# Reading a nanobody interface with a DUF2185 protein, swap by swap

The target is a bacterial DUF2185 domain-containing protein, and the sequence shown may be just one domain of it.

Target sequence: MNVDPNRKAYVCIHVFDNTRPINLVSRPDGDWCFLCGEEHDDDASQYRVVGIGHLFDRDNSLLELKDLQPDWEAERAAPRGAWLRTRCEFDD

The binder is a nanobody that starts as: EVQLVESGGGLVQPGRSLTLSCAASGFISSILSMGWYRQAPGKQRELVAAIIARMPLYADSVKGRFTISRDNAKNSIYLQMNSLRPEDTALYYCAALLKYEPPLYWGQGTQVTVSS

The site spans target strands carrying Lys8, Tyr10, Tyr47 and Val49, and acid-rich loops carrying Asp29, Asp42, Asp43 and Ala44. The nanobody's CDR1 and CDR2 loops meet at target Tyr10, CDR2 also reaches the acidic loops, and CDR3 lies by target Lys8. Numbering runs sequentially along each chain and follows no antibody scheme.

All structures and outcomes here come from computation, not experiment. Each mutant is made from, and compared with, the best design so far, called the parent. Every swap is in the binder.

## 1. Position 101

What does p.Glu101Trp do in CDR3?

Prediction: The mutant underperforms badly in silico. The parent's Glu101 hydrogen-bonds through its backbone to target Lys8. The mutant cannot be placed reliably on the target, so it is only a guess that the bulky indole disturbs the loop.

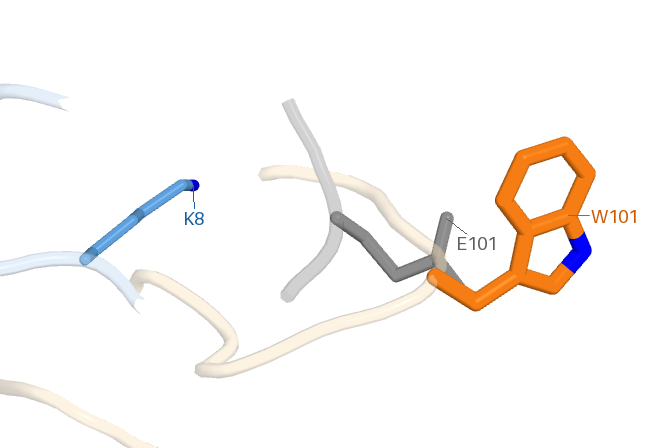
Close-up of p.Glu101Trp laid onto the parent's pose, with the old side chain gray, the new one orange and target Lys8 blue. Each close-up shows one of several predicted models, with close polar atoms joined by dashes; the text counts only contacts that most of the models share.

## 2. Position 58

How does p.Tyr58Gln fare in CDR2?

Prediction: It outperforms the parent in silico and is carried forward. Tyr58 makes backbone-to-backbone hydrogen bonds with target Asp42 and Ala44, while Gln58 keeps only the Ala44 link. Binder Lys63 also loses its salt bridge to Asp42, but binder Leu32 gains a backbone hydrogen bond to target Tyr10, and neighbouring Ser33 settles against that tyrosine. The slimmer side chain may let the nanobody sit differently.

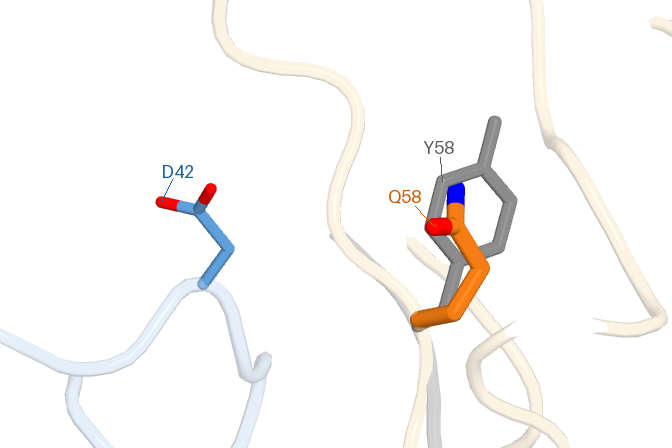
Close-up of p.Tyr58Gln with target Asp42.

## 3. Positions 97 and 103

What follows from p.Leu97Asp + p.Pro103Gly in CDR3?

Prediction: This is a better predicted binder and becomes the parent. Asp97 keeps leucine's contacts with target Lys8 and Val49 and adds a salt bridge to the positively charged lysine. Pro103 has no lasting target contact, whereas the backbone of flexible Gly103 hydrogen-bonds to Lys8. Either swap, or both, could explain the gain.

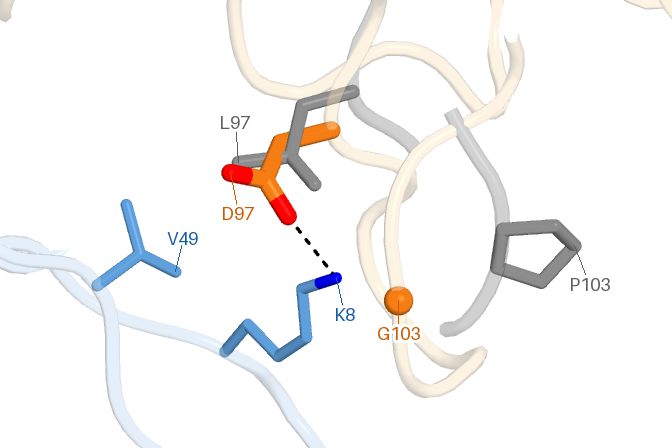
Close-up of p.Leu97Asp + p.Pro103Gly with target Lys8 and Val49.

## 4. Positions 98 and 103

Does p.Leu98Lys + p.Gly103Tyr help or hurt?

Prediction: The pair is predicted to be deleterious. Lys98 retains leucine's backbone hydrogen bond to target Lys8, but Tyr103 loses glycine's, and binder Asp97 no longer nestles against target Lys8 and Val49. A large ring at 103 may reshape the loop, though neither swap is isolated.

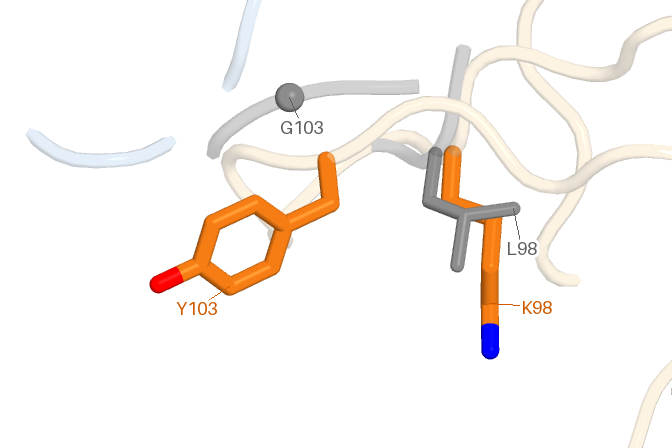
Close-up of p.Leu98Lys + p.Gly103Tyr.

## 5. Position 51

What should we expect of p.Ile51Phe in CDR2?

Prediction: The swap is predicted to be beneficial, and it is kept. Both residues only graze target Tyr10. Elsewhere, binder Lys99 is no longer close to the like-charged target Arg7, while binder Leu32 and Ile52 lose some contact. These shifts do not clearly explain the gain.

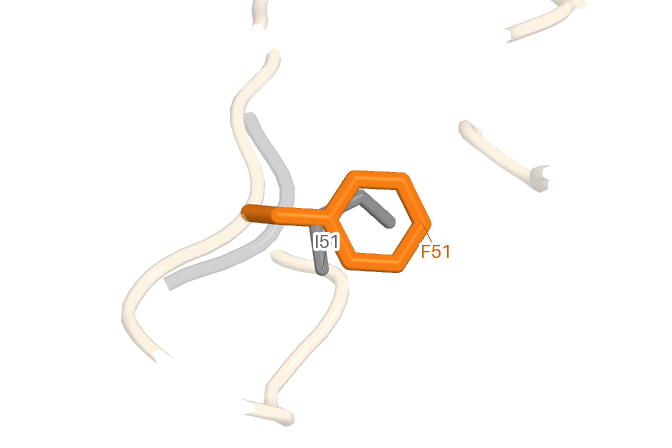
Close-up of p.Ile51Phe.

## 6. Positions 52 and 58

Where does p.Ile52Gln + p.Gln58Tyr rank?

Prediction: It is a poorer predicted binder than the parent. Like isoleucine, Gln52 rests against target Tyr10 and Tyr47, and it adds a hydrogen bond to the Tyr47 backbone. Tyr58, however, loses the backbone link to target Ala44, and binder Leu32, Ser33 and Leu47 each give up contact. Those losses may outweigh the new bond.

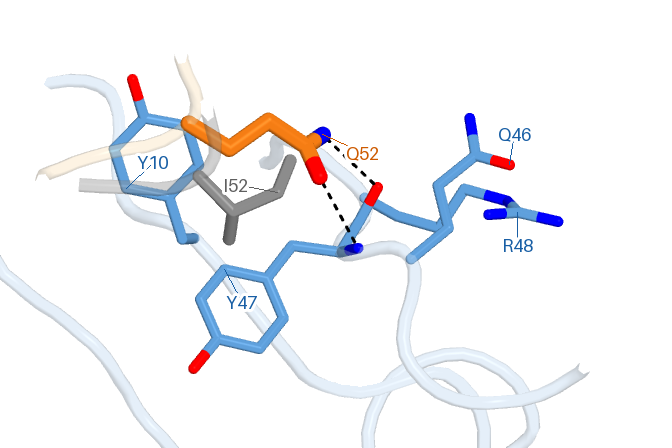
Close-up of p.Ile52Gln with target Tyr10, Gln46, Tyr47 and Arg48.

## 7. Position 51

What happens when p.Phe51Gln trades a ring for an amide?

Prediction: The swap is predicted to be neutral, so the parent keeps Phe51. Glutamine brushes target Tyr10 as lightly as phenylalanine does, which suggests that this position needs no aromatic ring.

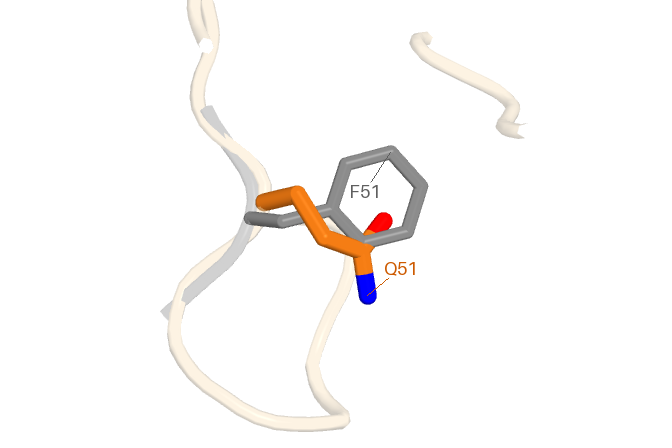
Close-up of p.Phe51Gln.

## 8. Position 53

How does the interface respond to p.Ala53Asp in CDR2?

Prediction: The mutant underperforms in silico. Ala53 lies against target Tyr10 and hydrogen-bonds to it through the backbone. Asp53 keeps the bond but leans on target Pro28 instead, bringing its negative charge near target Asp29 and Asp31. Binder Arg54 also fits less closely against Asp29. Repulsion and added size are both plausible causes.

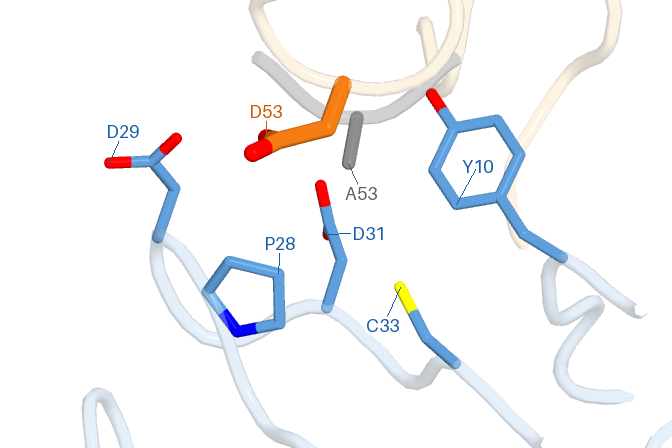
Close-up of p.Ala53Asp with target Tyr10, Pro28, Asp29, Asp31 and Cys33.

## 9. Position 58

What does p.Gln58Tyr do by itself?

Prediction: It is predicted to be strongly deleterious. Glutamine's backbone bond with target Ala44 disappears, and tyrosine only skims Asp43 and Ala44. Binder Asp60 loses its backbone bond to target Asp43, and binder Ser33 leaves target Tyr10. The ring seems to hinder seating along this loop. Since mutant 6 suffers less, Gln52 may partly compensate there.

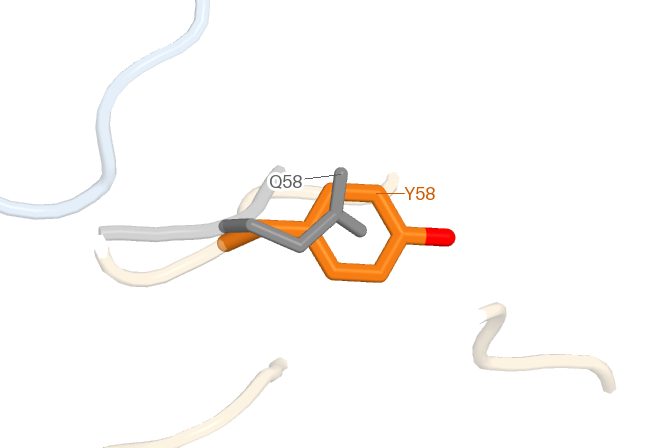
Close-up of p.Gln58Tyr.

## 10. Position 54

And what of p.Arg54Pro in CDR2?

Prediction: This is a far poorer predicted binder. Arg54 forms salt bridges with target Asp29 and Asp92 and lies against Phe90. Proline touches only target Pro28, and binder Met55 loses contact with target Tyr47. Losing a long, positive side chain among acids probably matters, and proline may also constrain the backbone.

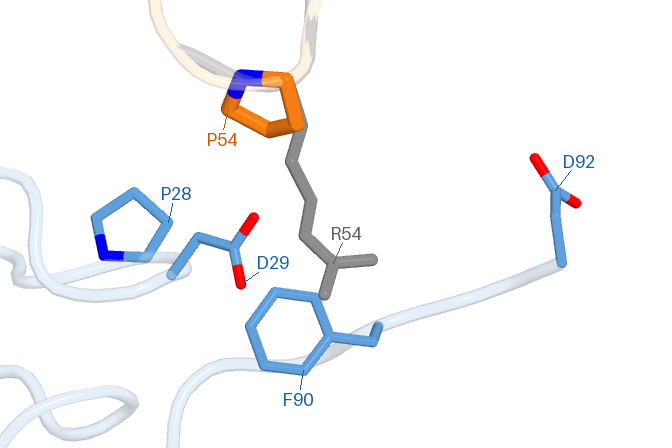
Close-up of p.Arg54Pro with target Pro28, Asp29, Phe90 and Asp92.

## 11. Position 97

What comes of removing a charge with p.Asp97Asn?

Prediction: The mutant performs about like the parent in silico and is not kept. Asparagine replaces the salt bridge to target Lys8 with a hydrogen bond and still sits against Lys8 and Val49. The negative charge appears dispensable.

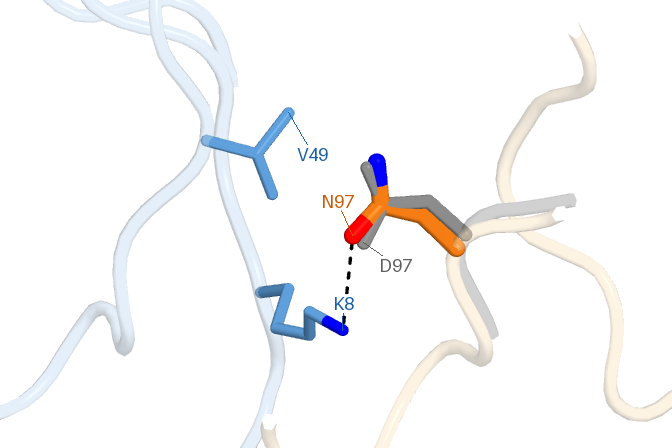
Close-up of p.Asp97Asn with target Lys8 and Val49.

## 12. Positions 97 and 100

How does CDR3 take p.Asp97Tyr + p.Tyr100Thr?

Prediction: The mutant underperforms by a wide margin in silico. In the parent, Asp97 pairs with target Lys8 and Tyr100 rests on target Asp4 and Arg7. The mutant's binding geometry is too uncertain to read. Crowding at 97 and lost aromatic surface at 100 are both possible, and cannot be separated.

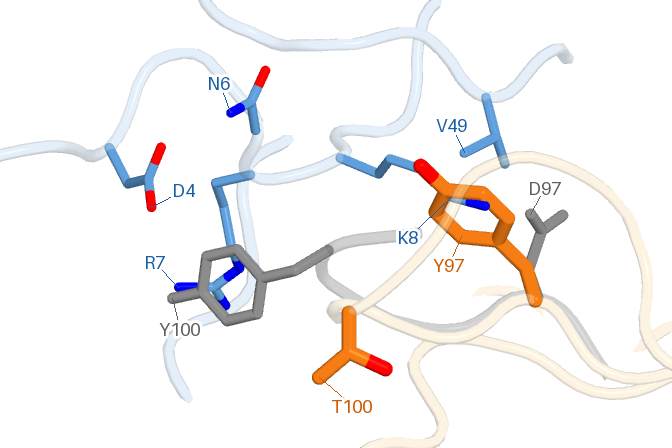
Close-up of p.Asp97Tyr + p.Tyr100Thr laid onto the parent's pose, with target Asp4, Asn6, Arg7, Lys8 and Val49.

## 13. Position 98

What if p.Leu98Gly removes a side chain altogether?

Prediction: The change is predicted to be neutral, and Leu98 stays. Both residues hydrogen-bond to target Lys8 through the backbone, which is probably why the side chain matters little.

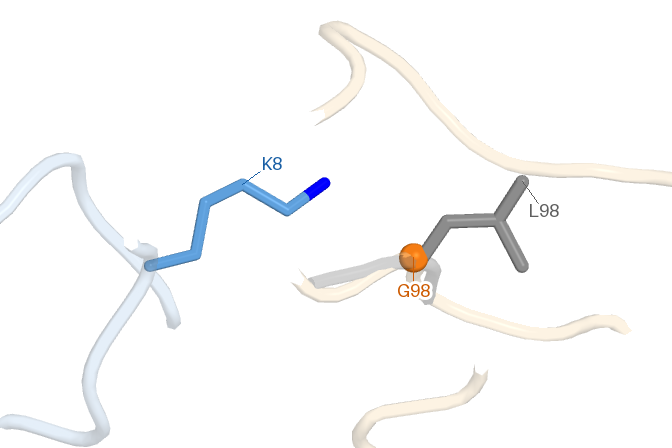
Close-up of p.Leu98Gly with target Lys8.

## 14. Positions 53 and 98

How does p.Ala53Ile + p.Leu98Glu compare with the parent?

Prediction: It is a much poorer predicted binder. Ile53 reaches target Cys33 and Tyr47 as well as Tyr10, but loses alanine's backbone bond to Tyr10. Glu98 preserves the backbone bond to target Lys8, although binder Asp97 sits less snugly against that lysine. Bulk at 53 is a suspect, but this pair alone cannot settle it.

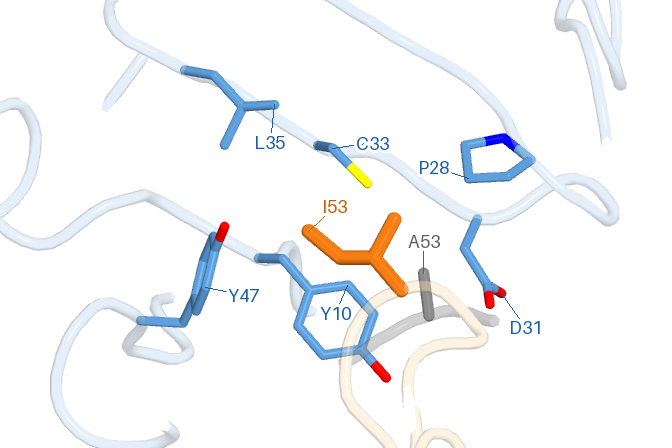
Close-up of p.Ala53Ile with target Tyr10, Pro28, Asp31, Cys33, Leu35 and Tyr47.

## 15. Position 53

What does an unbranched side chain do in p.Ala53Met?

Prediction: It is predicted to be highly deleterious. Methionine touches target Tyr10, Cys33, Leu35 and Tyr47, yet the backbone bond to Tyr10 is again lost. A large side chain may push the binder's backbone out of place, at a cost that extra hydrophobic contact does not repay. Consistent with this, Asp53 keeps the bond and suffers less.

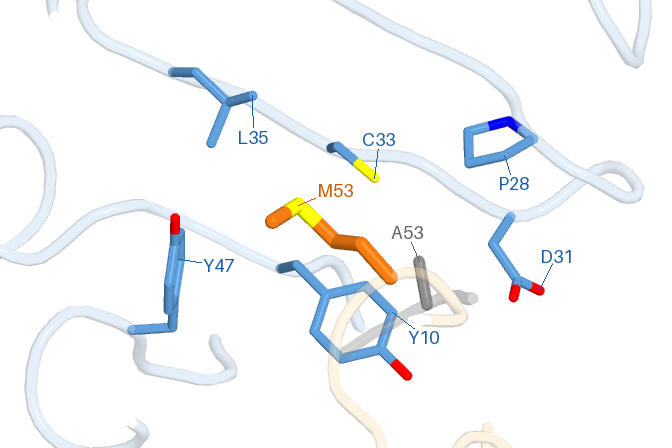
Close-up of p.Ala53Met with target Tyr10, Pro28, Asp31, Cys33, Leu35 and Tyr47.

## 16. Position 98

Where does p.Leu98Glu land on its own?

Prediction: It roughly matches the parent in silico and is set aside. The backbone bond to target Lys8 persists, and binder Asp97 again loosens against that lysine without evident cost. This points to Ile53 as the main liability in mutant 14.

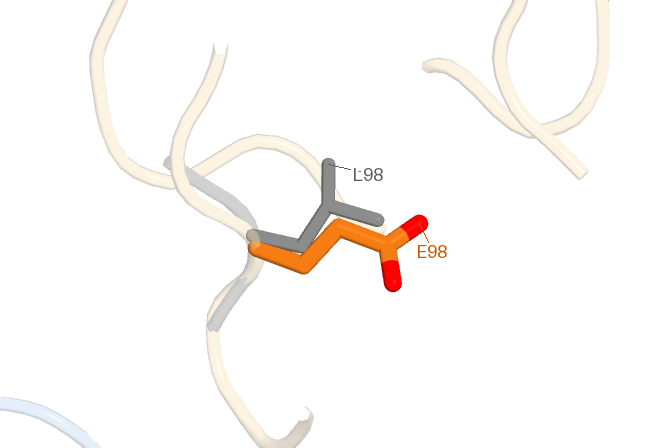
Close-up of p.Leu98Glu.

## 17. Positions 54 and 97

What results from p.Arg54Leu + p.Asp97Gln?

Prediction: The mutant severely underperforms in silico. No dependable model of the complex emerges, but neither new residue could form the parent's salt bridges, from Arg54 to target Asp29 and Asp92 or from Asp97 to target Lys8. Because uncharged Asn97 is tolerated, losing arginine is the likelier cause, though Gln97 is untested alone.

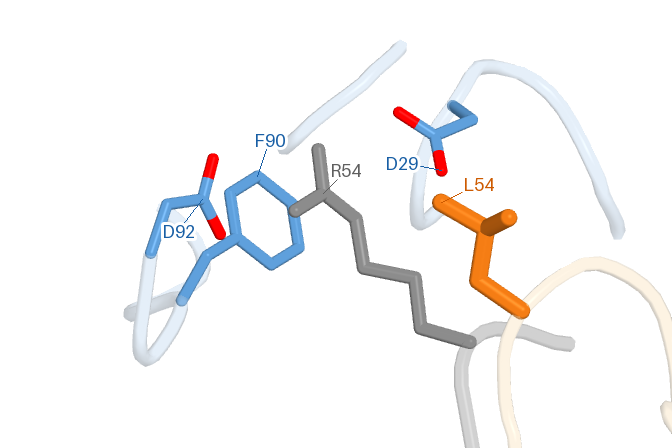
Close-up of p.Arg54Leu laid onto the parent's pose, with target Asp29, Phe90 and Asp92.

## 18. Position 51

Which way, if any, does p.Phe51Val move the design?

Prediction: The mutant is a poorer predicted binder. Valine, like phenylalanine, scarcely reaches target Tyr10, and binder Leu32, Ile52 and Lys63 actually gain contact, so the interface offers no clear explanation. Valine and isoleucine both branch at the beta carbon, unlike phenylalanine and glutamine, and that shape may suit CDR2 less well.

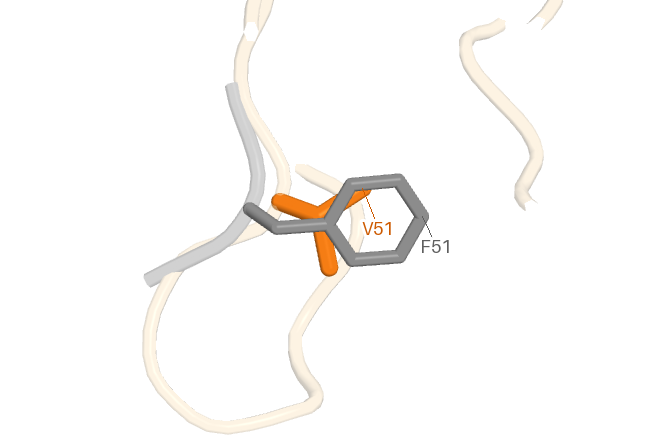
Close-up of p.Phe51Val.

## 19. Position 97

What happens when p.Asp97Ile exchanges an acid for a hydrocarbon?

Prediction: The swap is predicted to be neutral, and the parent stands. Isoleucine still fits against target Lys8 and Val49, although both the salt bridge and binder Gly103's backbone bond to Lys8 vanish. Neither seems essential, perhaps because hydrophobic contact makes up for them.

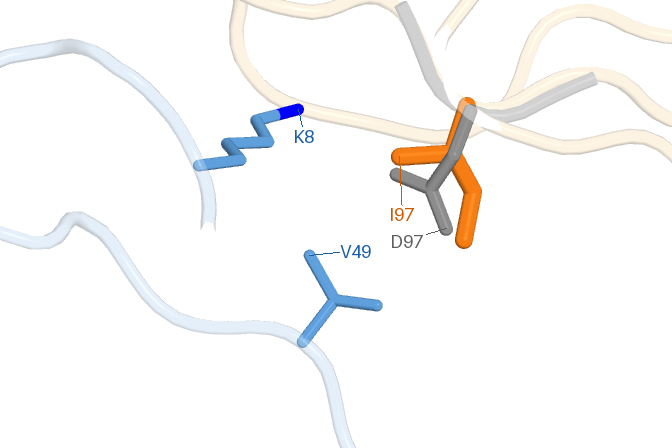
Close-up of p.Asp97Ile with target Lys8 and Val49.

## The best design and what this target wants

The top-ranked design is mutant 5, which carries p.Ile51Phe + p.Tyr58Gln + p.Leu97Asp + p.Pro103Gly. It is a far better predicted binder than the start, and its interface is modelled with confidence.

Its sequence is: EVQLVESGGGLVQPGRSLTLSCAASGFISSILSMGWYRQAPGKQRELVAAFIARMPLQADSVKGRFTISRDNAKNSIYLQMNSLRPEDTALYYCAADLKYEPGLYWGQGTQVTVSS

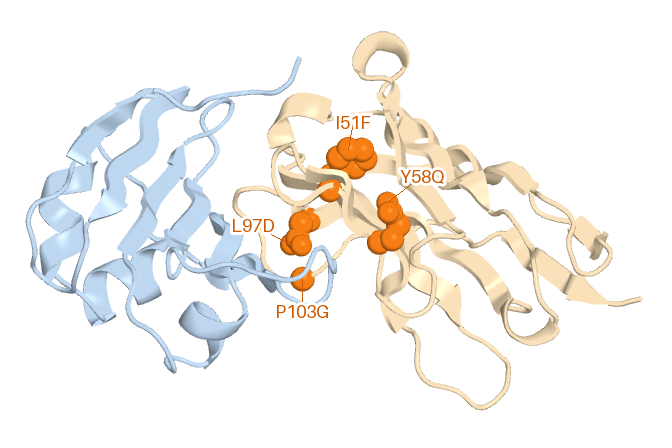
The whole final complex, with the target pale blue, the binder pale orange and side chains that differ from the start as orange spheres.

The clearest preferences lie in CDR2. The predictions favor small alanine at 53, with its backbone bonded to target Tyr10, and arginine at 54, reaching target Asp29 and Asp92. They favor glutamine over tyrosine at 58, beside target Ala44, and phenylalanine or glutamine at 51, for reasons the contacts leave open. Binder Leu32, Ile52, Met55 and Leu57 provide hydrophobic contact around the target's tyrosines, though none is varied alone.

CDR3 holds target Lys8 largely through backbone hydrogen bonds. Position 97 accepts aspartate, asparagine or isoleucine, and 98 accepts leucine, glycine or glutamate. The predictions also favor keeping Tyr100, Glu101 and Gly103, although the evidence for 100 and 103 comes only from paired swaps.

They weigh against bulk or negative charge at 53, proline and probably leucine at 54, beta-branching at 51, and tryptophan at 101. Overall, they favor side chains that let the binder's backbone meet target Lys8, Tyr10 and Ala44 over ones that merely touch more of the surface.